Engineer: The target is a bacterial Nudix hydrolase domain-containing protein.

Target sequence: MSRDPSDRPDARTGETPLDSALNKGPVNRRVPEGDNRPRLICDDCGFIHYDNPKIVVGAVCLHEDRILLCRRAIAPRIGYWTLPAGYLELNESTEAGAAREAFEEATARIEIDRLLAVYNIPRISQVQLIYRARLLSPEVAAGEESQEVALFRWEDIPWQEIAFPSVHWALDHHRQTSGMTDFPPLGNPAGETGHY

Starting minibinder: GRRKTFAEFSKEFLKLITRLQQYAIKKGDNPLEDDLEEIYYKFQSFKDYFEQYNLFDYKSYSDAIDEWYDKLREALRKNGLSEEEIEELFSR

A model of the two together, with the target as the first chain:
Amino acid sequence: MSRDPSDRPDARTGETPLDSALNKGPVNRRVPEGDNRPRLICDDCGFIHYDNPKIVVGAVCLHEDRILLCRRAIAPRIGYWTLPAGYLELNESTEAGAAREAFEEATARIEIDRLLAVYNIPRISQVQLIYRARLLSPEVAAGEESQEVALFRWEDIPWQEIAFPSVHWALDHHRQTSGMTDFPPLGNPAGETGHY
Amino acid sequence: GRRKTFAEFSKEFLKLITRLQQYAIKKGDNPLEDDLEEIYYKFQSFKDYFEQYNLFDYKSYSDAIDEWYDKLREALRKNGLSEEEIEELFSR
Repeated sequence: MSRDPSDRPDARTGETPLDSALNKGPVNRRVPEGDNRPRLICDDCGFIHYDNPKIVVGAVCLHEDRILLCRRAIAPRIGYWTLPAGYLELNESTEAGAAREAFEEATARIEIDRLLAVYNIPRISQVQLIYRARLLSPEVAAGEESQEVALFRWEDIPWQEIAFPSVHWALDHHRQTSGMTDFPPLGNPAGETGHY
Repeated sequence: GRRKTFAEFSKEFLKLITRLQQYAIKKGDNPLEDDLEEIYYKFQSFKDYFEQYNLFDYKSYSDAIDEWYDKLREALRKNGLSEEEIEELFSR
């Protein structure tokens, strides 16, 4: 027996082609009991949609003294240079994700060496895991998300055309750790949160 | 005209914010670029949510469209653009 006087009998009339449950979802924003922030909740069943940060995985990929960069074909910052990186997928380790993105964006085959850095970009709700990796071959080619890819010596890095603050950080952190075989992952430079 | 699909709205919105990002980059307006980047990623999250739950309510959807365009306008105003400049950027 329904206890809700506002029960919508029209939703049960069978006049819609879809089940009412299929058209409902966590669409009401409120603070659930026992919580301290608004969530999107399904009023029908109590399901709560949790909107979680995205995990970005990527790598500084090295062939000898050269660093792989990808020139973006997609927004934001079309035409600017970045590291091969993208969102971690379900059922995928962070190392596997970094290798997958390198292959997808640059046809690059890499061997992960170690976690170089963990960056926090709260303004865009991202955590970025950047690995140091070895390119197994200098044969690289742009994927669909890249206009071009290239291997840069340090002195040839196009700093004024680097897409994001975290790419600057990763390149600098690679430089700082070059030749080191054991170190804890680095983090955001002091006071930096990813502003342009 | 006909009612736009969510896919059509998403395409138009992303095209607009890309144009605004290019404007901000050309002007060297880092605070505007920050604001546009935040809106871009919030929109991607909204898009994922909308598609994940197949949310369709034409009236509610229409209101959401206006709110997203208002976020872009507010970012431009916050960063000193006049209403005339904003409308010029919004027009093709």

Analyst: Every structure and binding effect discussed here is a computed prediction, not a measurement.

Engineer: The first mutant is I25Y+Y53F. Binder Ile25 rests against target Arg77, while binder Tyr53 meets target Pro26, Phe47 and His49, hydrogen-bonding to the histidine. Would the swaps hurt the binder's grip?

Analyst: Yes, they are predicted to weaken it. Phe53 keeps those neighbours but loses the hydrogen bond, and Tyr25 moves to target Tyr80. The missing hydroxyl may matter, though either swap could be responsible.

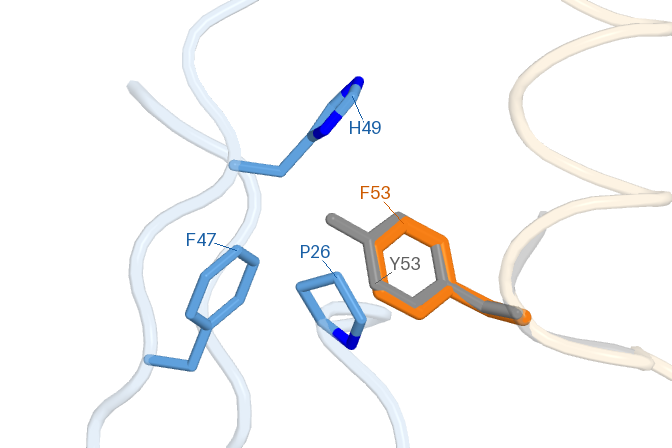
Y53F beside target Pro26, Phe47 and His49, with the old side chain gray, the new one orange and target residues blue. Here and below, any dashes link polar atoms that lie close in one sampled model; a bond that most other predictions lack is treated as absent in the text.

Engineer: Binder Thr18 grazes target Ala75 and Ile78. Binder Asp34 forms a salt bridge with target Arg123 and hydrogen bonds with His195 and the Tyr196 backbone. True or false: T18L+D34Y would outperform the start.

Analyst: False, it is predicted to do far worse. No reliable bound arrangement emerges, so the new contacts are unknown. A bulky ring may not fit the aspartate's polar niche.

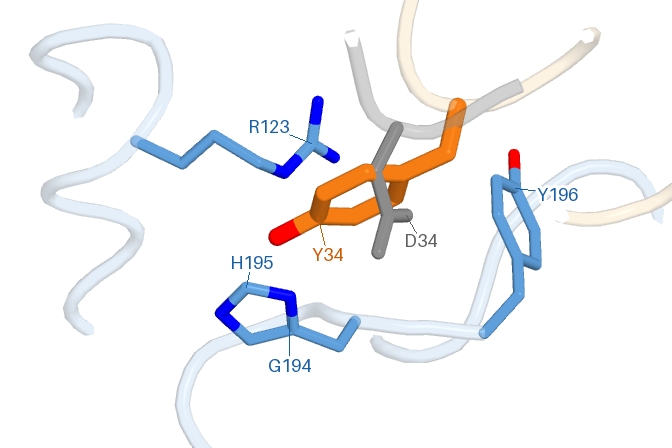
D34Y with target Arg123, His195 and Tyr196.

Engineer: Binder Ser60, in helix 3, has no lasting target contact. Gain, loss or no change from S60Y?

Analyst: No change is predicted. The tyrosine only brushes target Val27, probably too lightly to matter. The start remains the working design.

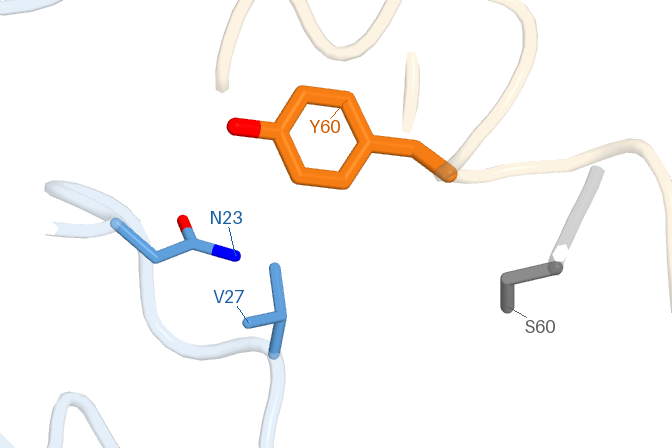
S60Y near target Asn23 and Val27, with the old binder overlaid on the new pose.

Engineer: In binder helix 2, Asp34 holds target Arg123, His195 and Tyr196, and the binder's Tyr40 leans on target Pro76. Where does D34N+Y40F land relative to the working design?

Analyst: Above it in predicted binding, so it becomes the working design. The pose shifts, and Phe40 reaches target Ala75 as well as Pro76. Asn34 gives up the salt bridge and the His195 hydrogen bond, but keeps the backbone-mediated bonds with Arg123 and Tyr196 and nestles against all of these residues. Binder Asn30 loses its bond to the target's Tyr196 backbone. Phenylalanine may better suit the nonpolar alanine and proline, but neither swap can be credited alone.

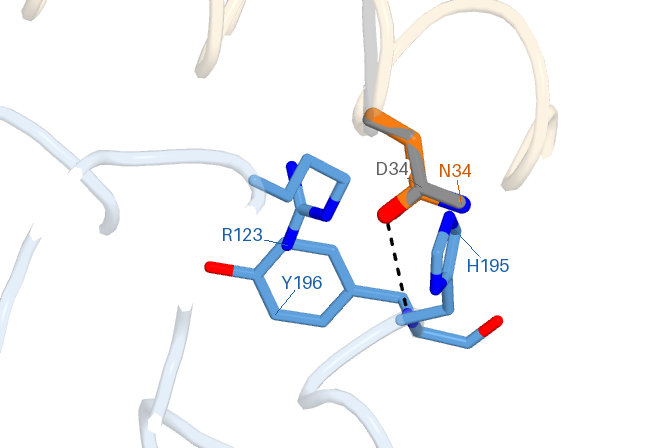
D34N with target Arg123, His195 and Tyr196, the old binder overlaid on the new pose.

Engineer: In binder helix 1, Ile25 now touches target Arg77 and Tyr80, and the binder's Thr18 skims target Ala75 and Ile78. Would T18V+I25Y hurt the grip?

Analyst: Yes, predicted binding falls sharply. The binder repositions, with Val18 grazing only Ala75. Tyr25 stays against Arg77 and bonds to its backbone, but leaves Tyr80. Both mutants carrying Tyr25 lose ground, suggesting the ring is too bulky here, though neither isolates it.

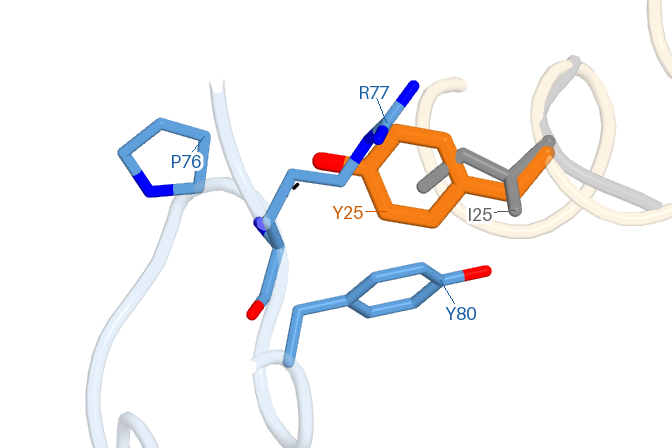
I25Y with target Pro76, Arg77 and Tyr80, the old binder overlaid on the new pose.

Engineer: Binder Ser60 still has no stable partner. True or false: S60Y would outperform this working design.

Analyst: False, the two are predicted to tie. Tyr60 settles against target Val27 in an altered pose, but that contact apparently adds little.

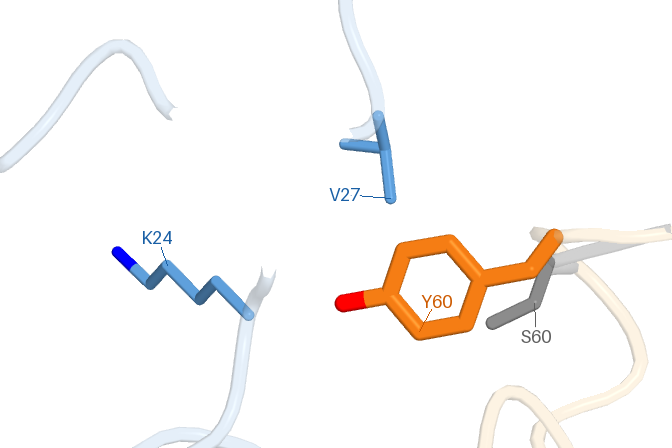
S60Y near target Lys24 and Val27, the old binder overlaid on the new pose.

Engineer: Binder Glu38 lies against target Arg123, and binder Phe40 covers target Ala75 and Pro76. Gain, loss or no change from E38D+F40I?

Analyst: A predicted loss. Asp38 only skims target Arg123 and Ile124, and Ile40 keeps just Pro76. As the pose moves, binder Gln21 engages target Pro76 and the Arg77 backbone, which seems not to offset the reduced reach of the shorter side chains.

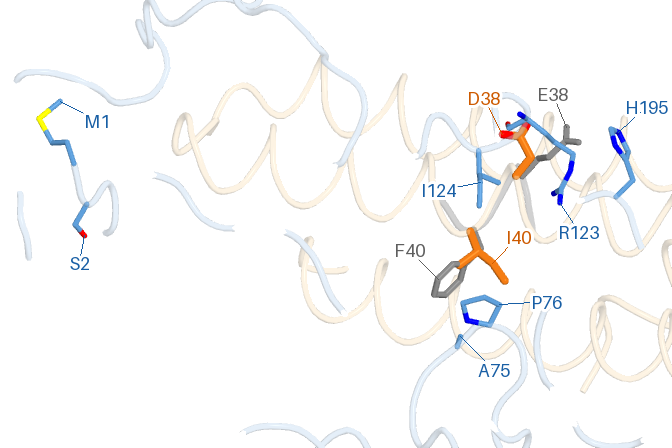
E38D+F40I with target Ala75, Pro76, Arg123 and Ile124.

Engineer: Binder Glu37 pairs its charge with target Arg123, touches Ile124 and hydrogen-bonds to Tyr196. Binder Lys42 has no regular partner. Where does E37L+K42H land?

Analyst: On par in the predictions, so it isn't kept. In a shifted pose, Leu37 meets target Pro76 and Ile124, and His42 bonds to the target's Arg123 backbone. These contacts may compensate for the glutamate's lost polar ones.

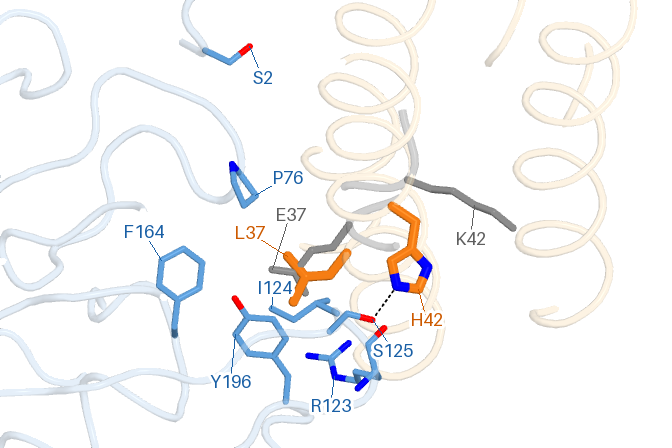
E37L+K42H with target Pro76, Arg123, Ile124 and Tyr196.

Engineer: Binder Asn34 sits among target Arg123, His195 and Tyr196, while binder Glu67, in helix 3, makes no sustained contact. Would N34L+E67Q hurt the grip?

Analyst: Yes, severely, according to the prediction, and there is no trustworthy pose to inspect. Leucine is close to asparagine in size, but its side chain cannot hydrogen-bond to the Tyr196 backbone. That makes N34L the likelier cause.

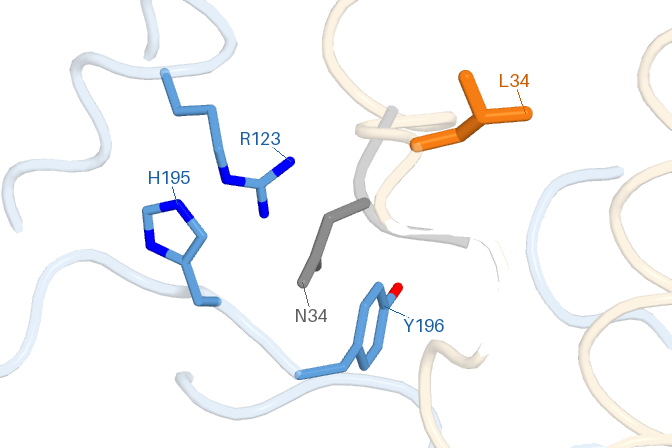
N34L with target Arg123, His195 and Tyr196, the mutant overlaid on the earlier design's pose.

Engineer: Binder Gln22 lightly touches target Ile78, and binder Glu67 is unengaged. True or false: Q22L+E67D would outperform the working design.

Analyst: False, it is expected to underperform. The pose changes, and neither new residue holds a target contact. The contacts don't really explain this loss.

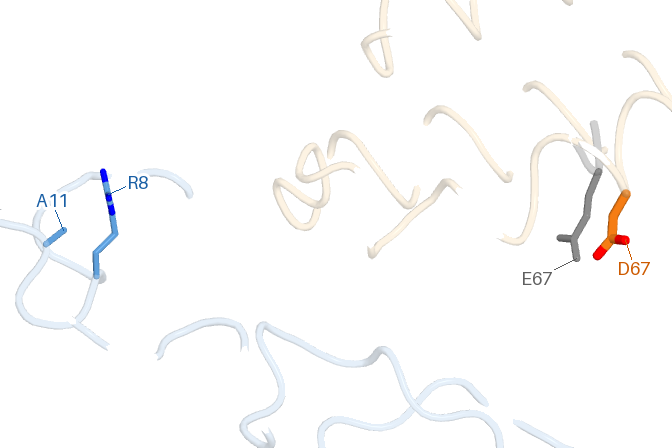
E67D with target Arg8 and Ala11.

Engineer: Neither Lys59 nor Ser60 in binder helix 3 consistently meets the target. Gain, loss or no change from K59D+S60Y?

Analyst: No change in computed binding, so neither is kept. Asp59 stays free, while a shift lets Tyr60 touch target Val27 and bond to the backbones of Asn23 and Lys24. Such bonds may merely replace bonds to water.

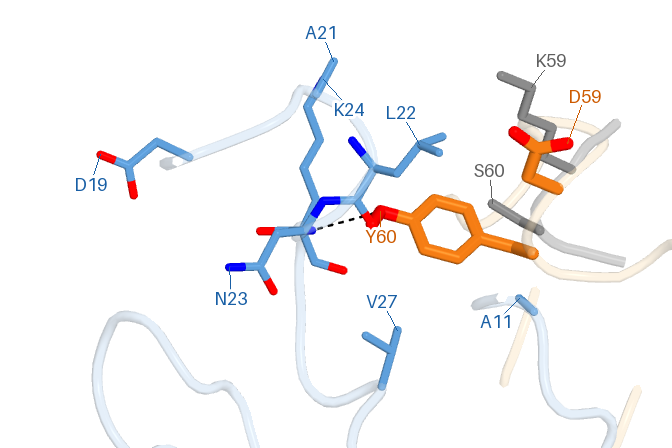
K59D+S60Y with target Asn23, Lys24 and Val27.

Engineer: Tyr49, in binder helix 2, bonds to the target's Pro26 backbone and presses against its Leu40 and His49. Where does Y49T land?

Analyst: Level with the working design, as modelled, so Tyr49 stays. The binder resettles, with Thr49 hydrogen-bonding to target His49 and binder Ser45 to target Asp51. Those polar contacts may make up for the ring.

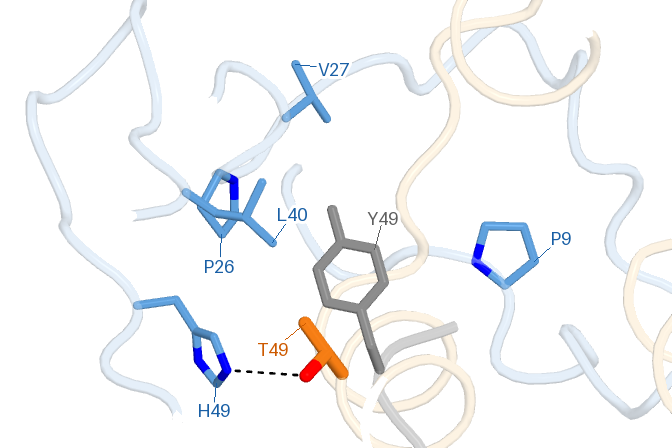
Y49T with target Pro26, Leu40 and His49.

Engineer: Binder Glu37 engages target Arg123, Ile124 and Tyr196, whereas binder Phe46 has no persistent target contact. Would E37Y+F46Q hurt the grip?

Analyst: Yes, weaker binding is predicted. In the altered pose, Tyr37 lies against target Ile124 and Phe164, without the glutamate's salt bridge or hydrogen bond. That loss may go uncompensated here, or Gln46 may disturb the binder's own packing.

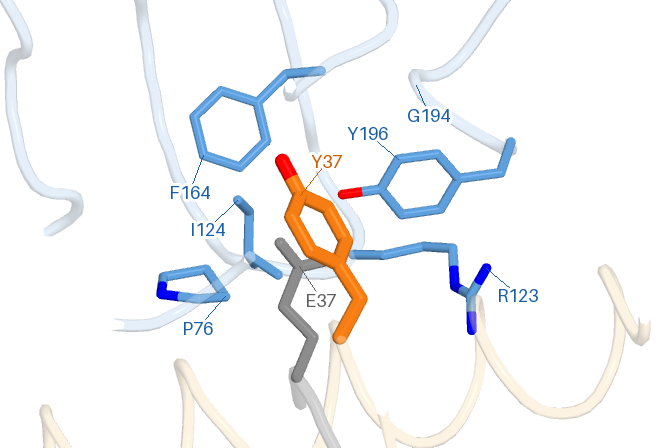
E37Y with target Arg123, Ile124, Phe164 and Tyr196.

Engineer: Binder Asn34 fits against target Arg123, His195 and Tyr196, and binder Tyr53 against target Pro26, Phe47 and His49. True or false: N34S+Y53L would outperform the working design.

Analyst: False, its predicted binding is much worse. The pose moves, and Ser34 retains the hydrogen bonds but not the close packing, while Leu53 reaches only Pro26. Smaller side chains probably leave both patches underfilled, though their shares of the loss can't be separated.

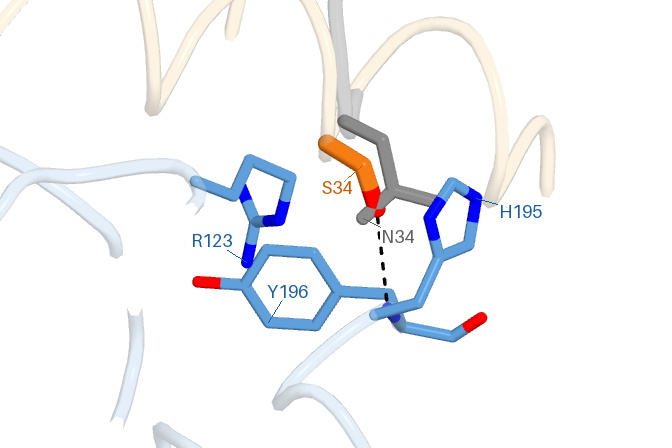
N34S with target Arg123, His195 and Tyr196.

Engineer: Asp48, in binder helix 2, makes a salt bridge with target Lys54. Gain, loss or no change from D48Y?

Analyst: A computed loss. The binder shifts and Tyr48 hardly reaches the lysine. As a lone swap, it suggests that the negative charge is useful and a neutral ring is a poor substitute.

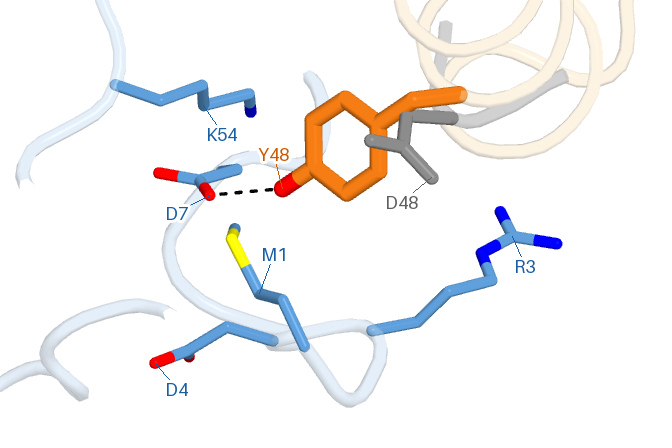
D48Y with target Lys54, Arg3 and Asp7.

Engineer: Binder Asn30 touches target Tyr196, and binder Tyr49 spans target Pro26, Leu40 and His49. Where does N30Y+Y49Q land?

Analyst: Below the working design in predicted binding. Tyr30 still touches Tyr196. With the pose shifted, Gln49 keeps His49, and both it and binder Ser45 bond to target Asp51. Since Y49T is tolerated, losing the ring isn't a sufficient explanation. Glutamine itself or the added bulk of Tyr30 could be the cause.

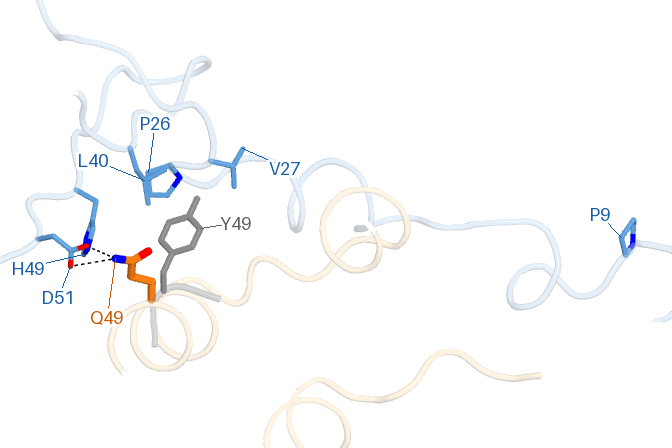
Y49Q with target Pro26, Leu40, His49 and Asp51.

Engineer: Gln21, in binder helix 1, makes only glancing contact with target Ala75 and Pro76. Would Q21M hurt the grip?

Analyst: No, it is predicted to improve it, and this mutant becomes the working design. Met21 settles onto Pro76, and the adjusted pose brings binder Glu37 against that proline too. A flexible, nonpolar side chain probably suits the proline ring better than an amide does.

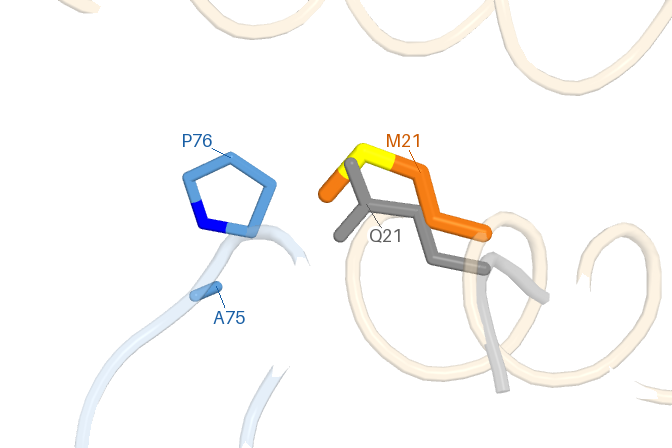
Q21M with target Ala75 and Pro76.

Engineer: Binder Glu33 forms a salt bridge with target Arg77 and touches Tyr196, while binder Ser60 remains free. True or false: E33D+S60Y would outperform the working design.

Analyst: False, it is predicted to underperform. Asp33 keeps the same partners, but the pose changes: Tyr60 meets target Asp10, and binder Trp68 and Lys71 meet target Pro5. S60Y is neutral in earlier designs, so the shorter aspartate may be drawing the binder into a poorer position, though it isn't tested alone.

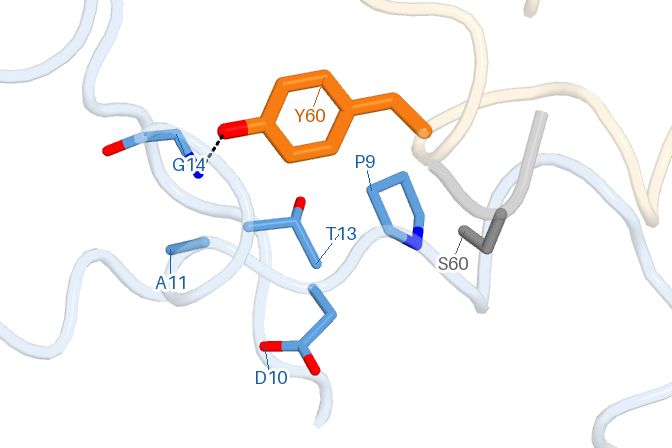
S60Y near target Pro9, Asp10 and Ala11, the old binder overlaid on the new pose.

Engineer: Which design comes out best overall?

Analyst: The one carrying Q21M+D34N+Y40F. It is predicted to bind far better than the start, with a confidently modelled interface.

Final sequence: GRRKTFAEFSKEFLKLITRLMQYAIKKGDNPLENDLEEIFYKFQSFKDYFEQYNLFDYKSYSDAIDEWYDKLREALRKNGLSEEEIEELFSR

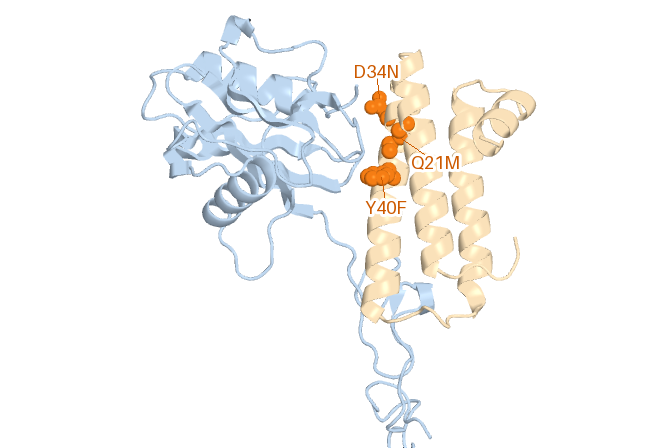
The whole final complex, with the target pale blue, the binder pale orange and side chains that differ from the start as orange spheres.

Engineer: So what does this target want from a binder?

Analyst: The predictions favor an interface carried by binder helix 2, with help from helix 1. The target's Ala75 and Pro76 patch prefers nonpolar cover, supplied by binder Met21 and Phe40. Beside it, binder Ile25 lies against target Arg77 and Tyr80.

At binder position 34, they favor a compact polar residue such as asparagine, which both hydrogen-bonds and fills the space among target Arg123, His195 and Tyr196. Binder Tyr53 offers a ring and a hydroxyl to the target's Pro26, Phe47 and His49 patch. The binder's acidic Glu33, Glu37 and Asp48 pair with target Arg77, Arg123 and Lys54 respectively, with the clearest evidence for Asp48. Glu37 can give way to leucine when His42 comes with it, and binder Tyr49 can become threonine.

The predictions argue against tyrosine at binder position 48. Less certainly, because the swaps come in pairs, they disfavor tyrosine at 25 or 37, tyrosine, leucine or serine at 34, and trimming the side chains of Glu33, Glu38, Phe40 or Tyr53. Extra contacts from binder position 60 bring no predicted benefit.